Biochemist: The target is a universal stress protein family member from Intrasporangiaceae, possibly a single domain: MTLYEAAAGPAQARSPLAGDVVAGLVHNGSAEAVARAAVREAVRRGCRVRFIQVLPPGLSEEDRADADRGTFRAALRALRGQSRVPCSFEVLEGEAGRILCERSRQAGILVIGRDLPDAVDHVAGYCQVHADCDVLTVAHLE

The starting binder is a nanobody: DVQLQESGGGLVQAGGSLRLSCAASGSISGIVIMGWWRQAPGKEREFVARILVGGSKYLADSVKGRFTISIDSAENTLALQMNRLKPEDTAVYYCFALGFDDYWGQGTQVTVSS

Here is the predicted structure of the unmutated complex.
Amino acid sequence: MTLYEAAAGPAQARSPLAGDVVAGLVHNGSAEAVARAAVREAVRRGCRVRFIQVLPPGLSEEDRADADRGTFRAALRALRGQSRVPCSFEVLEGEAGRILCERSRQAGILVIGRDLPDAVDHVAGYCQVHADCDVLTVAHLE
Amino acid sequence: DVQLQESGGGLVQAGGSLRLSCAASGSISGIVIMGWWRQAPGKEREFVARILVGGSKYLADSVKGRFTISIDSAENTLALQMNRLKPEDTAVYYCFALGFDDYWGQGTQVTVSS
């Protein structure tokens, strides 16, 4: 749509050597905290934020719709008052750690939520070891 | 505020095609998802297809391969191309958009006869 291309189009960042901020939005309740931190980083760096939702496989069609709704609403709230921050939105399905590391290969920084103490998949732990860029982890605090 | 207006519904024989359109107007700069839901008589509204800002598409299994969703950015219009229609596709089709709030159109009737 023309409307969400106004600020979030595929326009180049300031420098070809400056990487984007990648916001890793996993299906675990951290999306608002991650989106806010990613927008703050993009403002500081003068660069684009790439919002990437990674969904586990096997969600029902309605659960996918609900996840999309919640995640992208969180991103929109984080962008409130920051309409000049360029951004993009992606949804992928699969193993979040692997996907986020692949999609942040040329990023300036990957922002993700901290692993909860009882987490099974340890997405932040995986990315801290395997990502080729800096990784910022954020608390799930309200 | 966002206004959504559907068009393109009608009566068609099984095996036929229809193209639905949804024009978006108002405060549309904040919309990140557009899509289609449908409701058959006596049933709950069900998901059909959606497209994200950036172009990513997801379609319900029951319509995958038969329906195509697209956006005409120049016209701010969402489209649903419906091919190989079946009587089971008979429903009111609603345009949906997500921004800060949920936005719905008034619906357009699609009737597929045997």

Numbering sequentially along each chain, how does it sit?

Structural biologist: Along a target helix, binder Arg50 and Asp102 form salt bridges with Asp68 and Arg73, while binder Ile33 and Leu52 cover Phe72. Binder Val32 and Val53 reach Phe89 on a target strand, and CDR1 meets the target's N-terminal loop. Every structure and binding change here is computed, not measured.

Biochemist: What happens to binding when the binder carries L52I?

Structural biologist: It probably stays level. In CDR2, isoleucine keeps leucine's contact with target Phe72 but loses Val91. Either hydrophobic shape seems acceptable. The starting design remains our reference, the best so far.

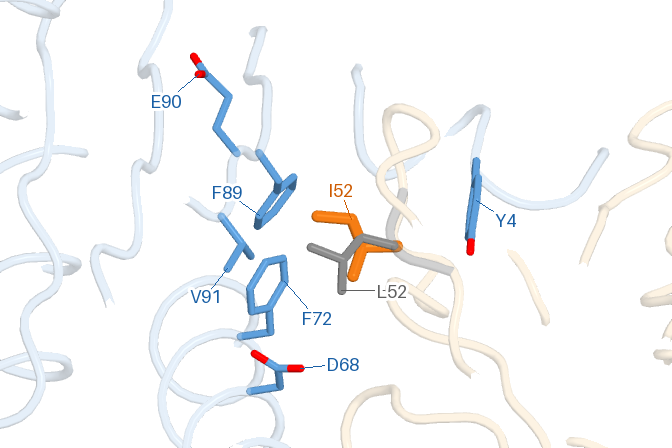
L52I near target Phe72 and Val91, with the old side chain gray, the new one orange and target residues blue. These views use one predicted model apiece and draw its polar contacts as dashes; the discussion ignores those that don't recur across predictions.

Biochemist: D102S: keep or toss?

Structural biologist: Toss; predicted binding is far worse. Serine lacks the charge that pairs this CDR3 aspartate with target Arg73, which may explain why no reliable pose emerges.

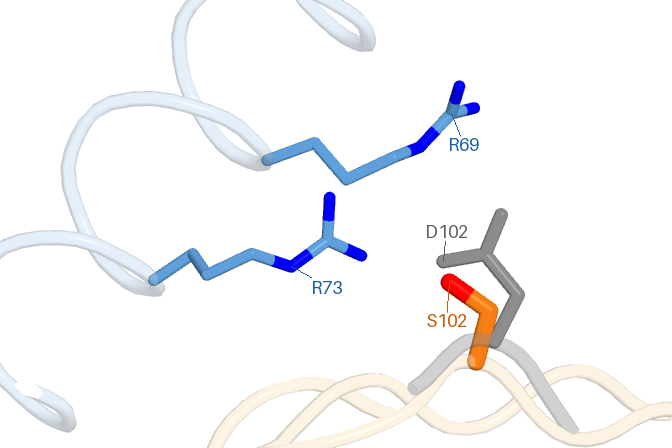
D102S overlaid on the earlier pose, with target Arg69 and Arg73.

Biochemist: Does the D101W variant outperform the reference?

Structural biologist: Yes, in the prediction, and it becomes the reference. The CDR3 aspartate only grazes target Arg73, and tryptophan finds no stable partner. Binder Ile33 and Trp37 gain contact with target Arg69, so any benefit looks indirect.

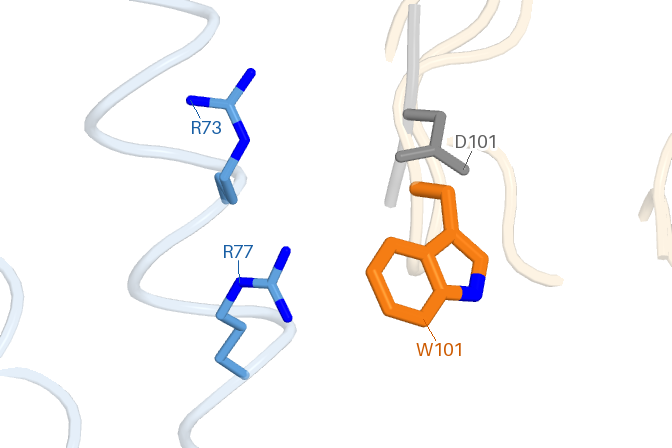
D101W with target Arg73 and Arg77.

Biochemist: Does G55Y make a better or a worse binder?

Structural biologist: A far worse one computationally, with no dependable pose, so we drop it. The glycine has no lasting target contact to lose. Perhaps CDR2 needs its flexibility or lacks room for a ring.

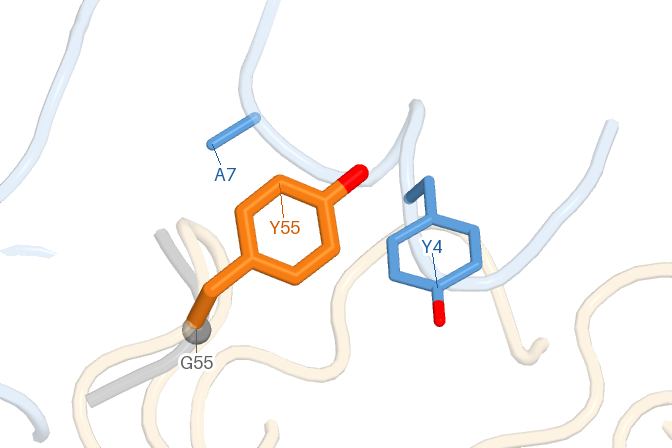
G55Y with target Tyr4 and Ala7.

Biochemist: Say whether V32F+F100W raises binding.

Structural biologist: It doesn't; predicted binding falls sharply, so both go. At binder position 32, phenylalanine trades target Phe72 for Ala75. At 100, tryptophan adds target Leu76 and Arg77 to Arg80. But the pose shifts and binder Ile33 and Trp37 leave target Arg69, suggesting the added bulk displaces the binder.

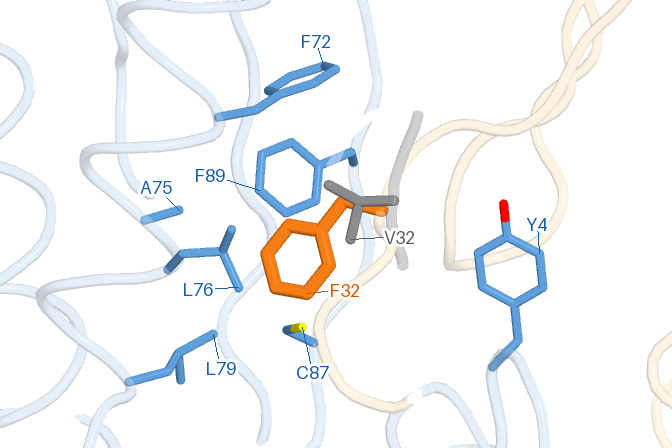
V32F with target Phe72, Ala75, Leu76 and Phe89.

Biochemist: What does L52I+S56Q do to binding?

Structural biologist: It probably improves, making this the reference. Binder position 52 exchanges target Asp68 for Phe72, a better match for a hydrocarbon, and keeps Val91. Gln56 brushes target Val91, where serine had no steady contact, and binder Ile31 gains a backbone hydrogen bond with target Tyr4. L52I alone was neutral in an earlier background, but S56Q is never tested alone.

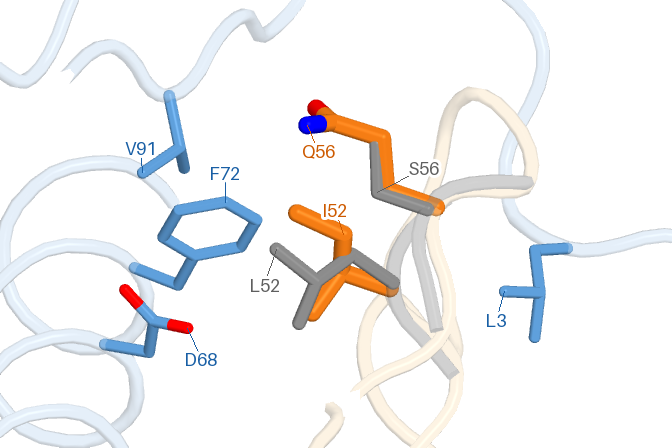
L52I and S56Q with target Asp68, Phe72 and Val91.

Biochemist: I33W+I52V+V53Y+L59R: keep or toss?

Structural biologist: Toss; it is predicted to be much worse, without a credible pose. Binder Ile33, Ile52 and Val53 all touch target Phe72 in the reference, while Leu59 skims Glu61. Two new rings could crowd that patch, though no single mutation can be blamed.

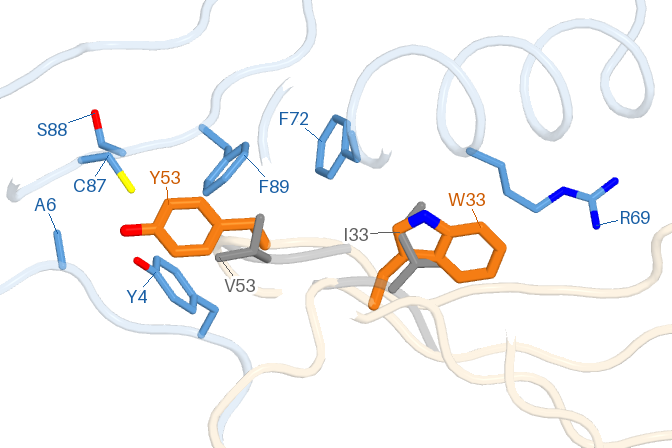
I33W and V53Y overlaid on the earlier pose, with target Tyr4, Arg69, Phe72 and Phe89.

Biochemist: Does Y58R beat the reference?

Structural biologist: No, they are predicted to perform alike, so tyrosine stays. It touches the target only lightly, whereas this CDR2 arginine forms a salt bridge with target Glu61. It also lies against target Arg64, and that repulsion may offset the gain.

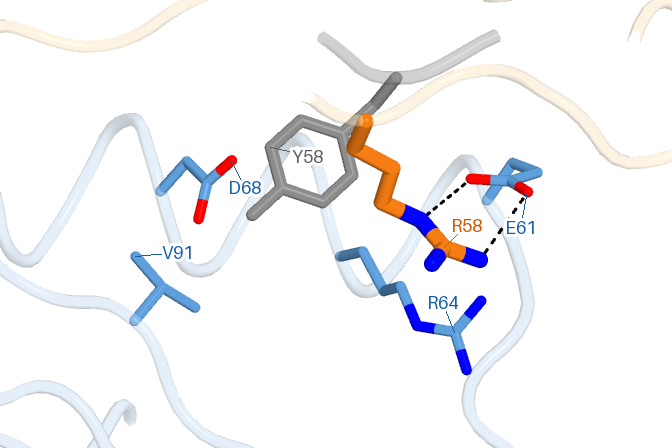
Y58R with target Glu61 and Arg64.

Biochemist: Is I33L+Y58I a better or a worse binder?

Structural biologist: Worse, by prediction, and it is discarded. Binder Ile58 picks up target Arg64, but position 33 loses target Arg69 and Phe72, keeping only Asp68. Isoleucine's branching may suit that spot better, though the mutations aren't separated.

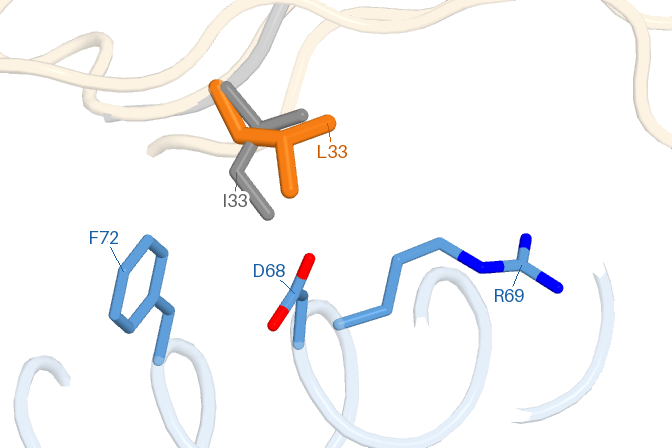
I33L with target Asp68, Arg69 and Phe72.

Biochemist: Say whether D102P raises binding.

Structural biologist: It doesn't; computed binding drops steeply and the pose becomes uncertain. Like serine, proline cannot form the salt bridge to target Arg73, which argues that the charge matters. Aspartate stays.

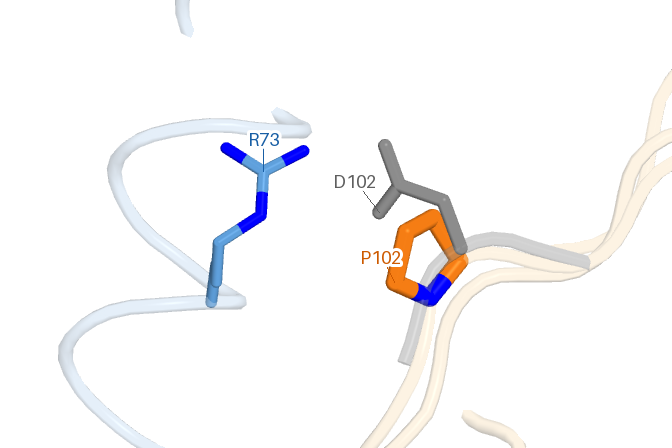
D102P overlaid on the earlier pose, with target Arg73.

Biochemist: What happens with V53Q+Y58R+F100Q+W101D?

Structural biologist: Binding probably improves, and this becomes the reference. Binder Gln53 gives up valine's contact with target Phe72 but hydrogen-bonds to the backbone of Tyr4 and Phe89. Binder Arg58 pairs with target Glu61, and Gln56 bonds to target Val91's backbone. Binder position 100 lets go of target Arg80, and 101 still has no steady partner. Polar contacts from CDR2 may help, but the credit belongs to the set.

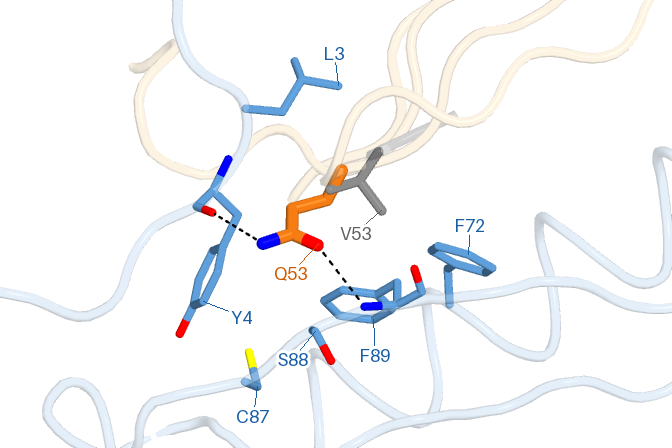
V53Q with target Leu3, Tyr4, Phe72 and Phe89.

Biochemist: R58N: keep or toss?

Structural biologist: Toss; predicted binding worsens greatly. Asparagine loses both the salt bridge to target Glu61 and the packing against Arg64. Since tyrosine matched arginine earlier, size may matter as well as charge.

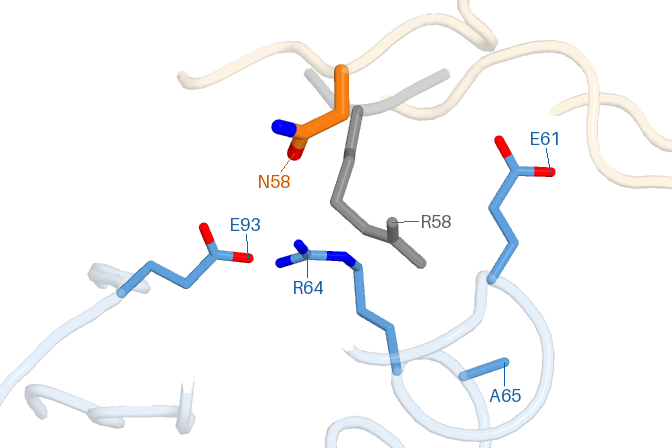
R58N with target Glu61 and Arg64.

Biochemist: Does G30T+L98I outperform the reference?

Structural biologist: No, it is expected to underperform, so neither stays. Binder position 30 is marginal either way, grazing target Leu76 but no longer Tyr4. In CDR3, Ile98 keeps target Arg69 but loses Phe72, and binder Phe96 leaves Arg69. Thinner packing on the helix is a plausible cause.

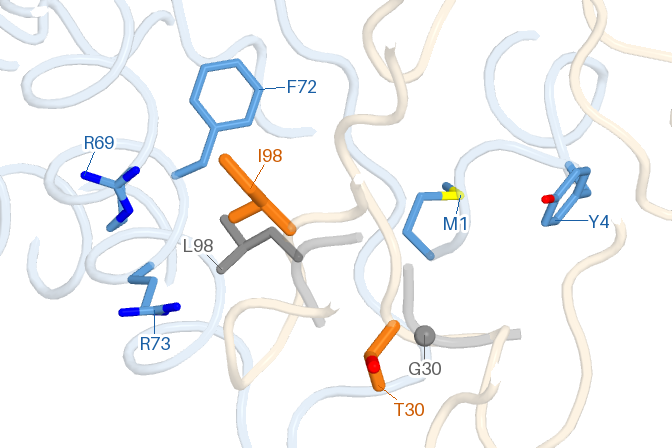
L98I and G30T with target Tyr4, Arg69 and Phe72.

Biochemist: Better or worse with I28T+I52L+Q53V+Q56S?

Structural biologist: Far worse in the prediction, so we discard it. Binder position 28 loses target Met1, and 52 swaps target Phe89 and Glu90 for Val91. Val53 and Ser56 lose the glutamines' hydrogen bonds to the target backbone. The grip on both loop and strand seems to loosen.

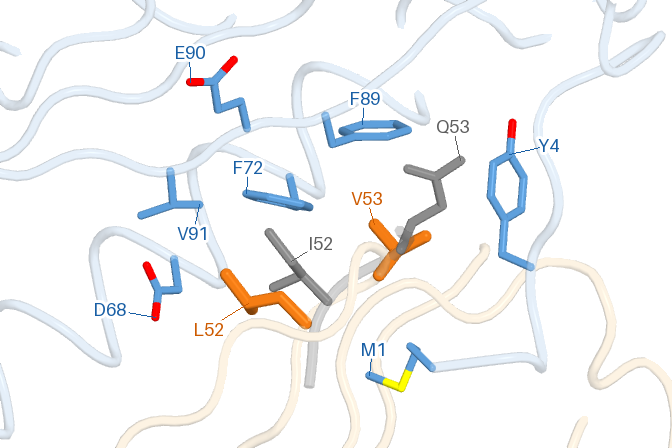
Q53V and I52L with target Tyr4, Phe72, Phe89 and Val91.

Biochemist: Say whether R58D raises binding.

Structural biologist: It doesn't; predicted binding is much lower, so arginine stays. Aspartate is short, like asparagine, and target Glu61 would repel it. Both of arginine's contacts vanish, the pose shifts, and binder Ile31 loses its backbone bond with target Tyr4.

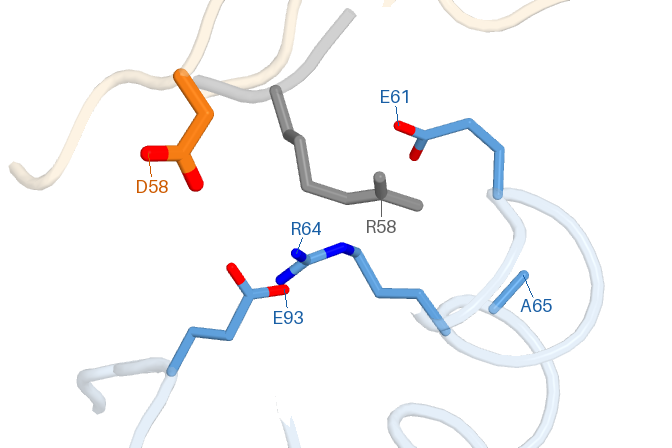
R58D with target Glu61 and Arg64.

Biochemist: What happens to binding with Q53A?

Structural biologist: It probably holds level, leaving the reference unchanged. Alanine still touches target Phe89 but loses Leu3, Tyr4 and both hydrogen bonds. Those contacts therefore look dispensable, however convincing they appear.

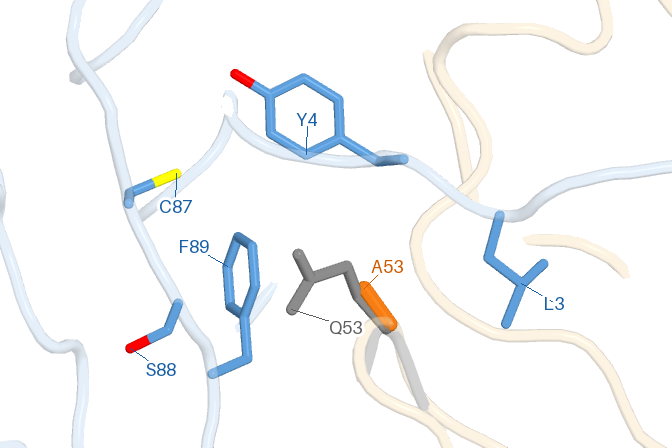
Q53A with target Leu3, Tyr4 and Phe89.

Biochemist: I33L+I52K+Q56D+L98K: keep or toss?

Structural biologist: Toss; predicted binding is far poorer, with no trustworthy pose. Binder positions 33, 52 and 98 all cover target Phe72 in the reference, and Gln56 holds target Val91. Burying charges there is probably costly, and Lys98 would also face target Arg69.

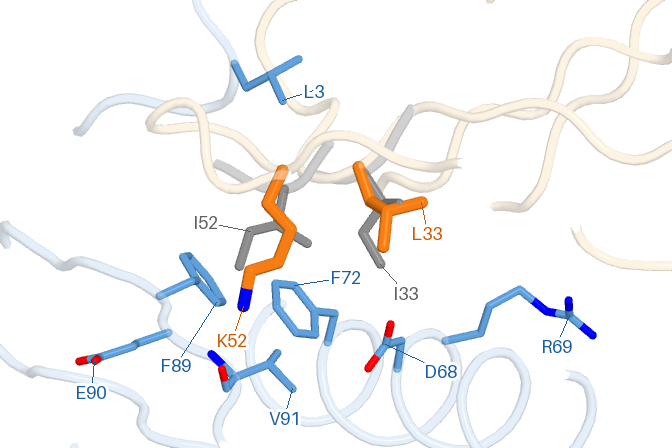
I52K and I33L overlaid on the earlier pose, with target Asp68, Phe72, Phe89 and Glu90.

Biochemist: Does I28M+R50K+Q53M+R58D outperform the reference?

Structural biologist: No, it is predicted to fall far short. Binder Lys50 preserves the salt bridge to target Asp68, but Met28 leaves target Met1, Met53 packs without hydrogen bonds, and Asp58 loses target Glu61 and Arg64. The pose shifts, as with R58D alone, which could account for the drop.

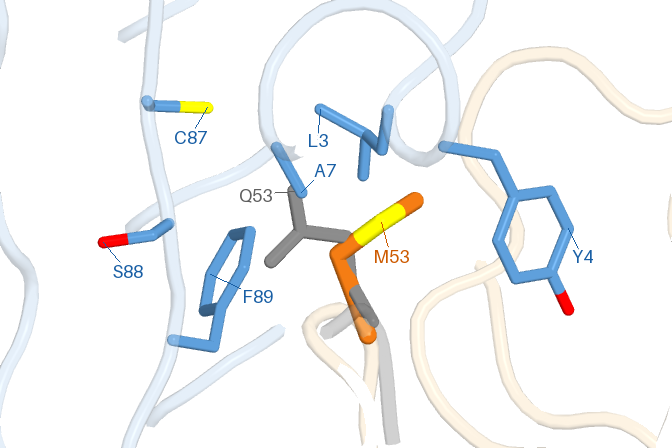
Q53M with target Leu3, Ala7 and Phe89.

Biochemist: Which design comes out best?

Structural biologist: The one from round eleven, carrying L52I+V53Q+S56Q+Y58R+F100Q relative to the start. It is predicted to bind far better, with a confidently modelled interface: DVQLQESGGGLVQAGGSLRLSCAASGSISGIVIMGWWRQAPGKEREFVARIIQGGQKRLADSVKGRFTISIDSAENTLALQMNRLKPEDTAVYYCFALGQDDYWGQGTQVTVSS

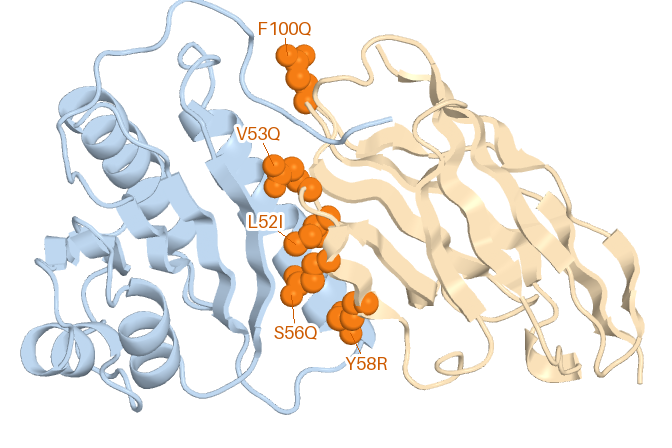
The final complex, target pale blue and binder pale orange, with side chains that differ from the start as orange spheres.

Biochemist: So what does this target want?

Structural biologist: The predictions favor medium-sized hydrophobic side chains around target Phe72 and Phe89: binder Val32, Ile33, Ile52 and Leu98. Along the helix, they favor an acid at binder position 102 for target Arg73, and every well-ranked design keeps Arg50 opposite target Asp68. Binder position 58 suits a large residue, arginine or, in an earlier background, tyrosine, near target Glu61 and Arg64.

The best design also holds the target's N-terminal loop through CDR1 and framework, and target Val91 through Gln56. Binder position 53 accepts glutamine or alanine. The predictions disfavor losing Asp102, short polar residues at 58 and tyrosine replacing Gly55. Less certainly, since those mutations come in groups, they warn against bulky rings or new charges around target Phe72.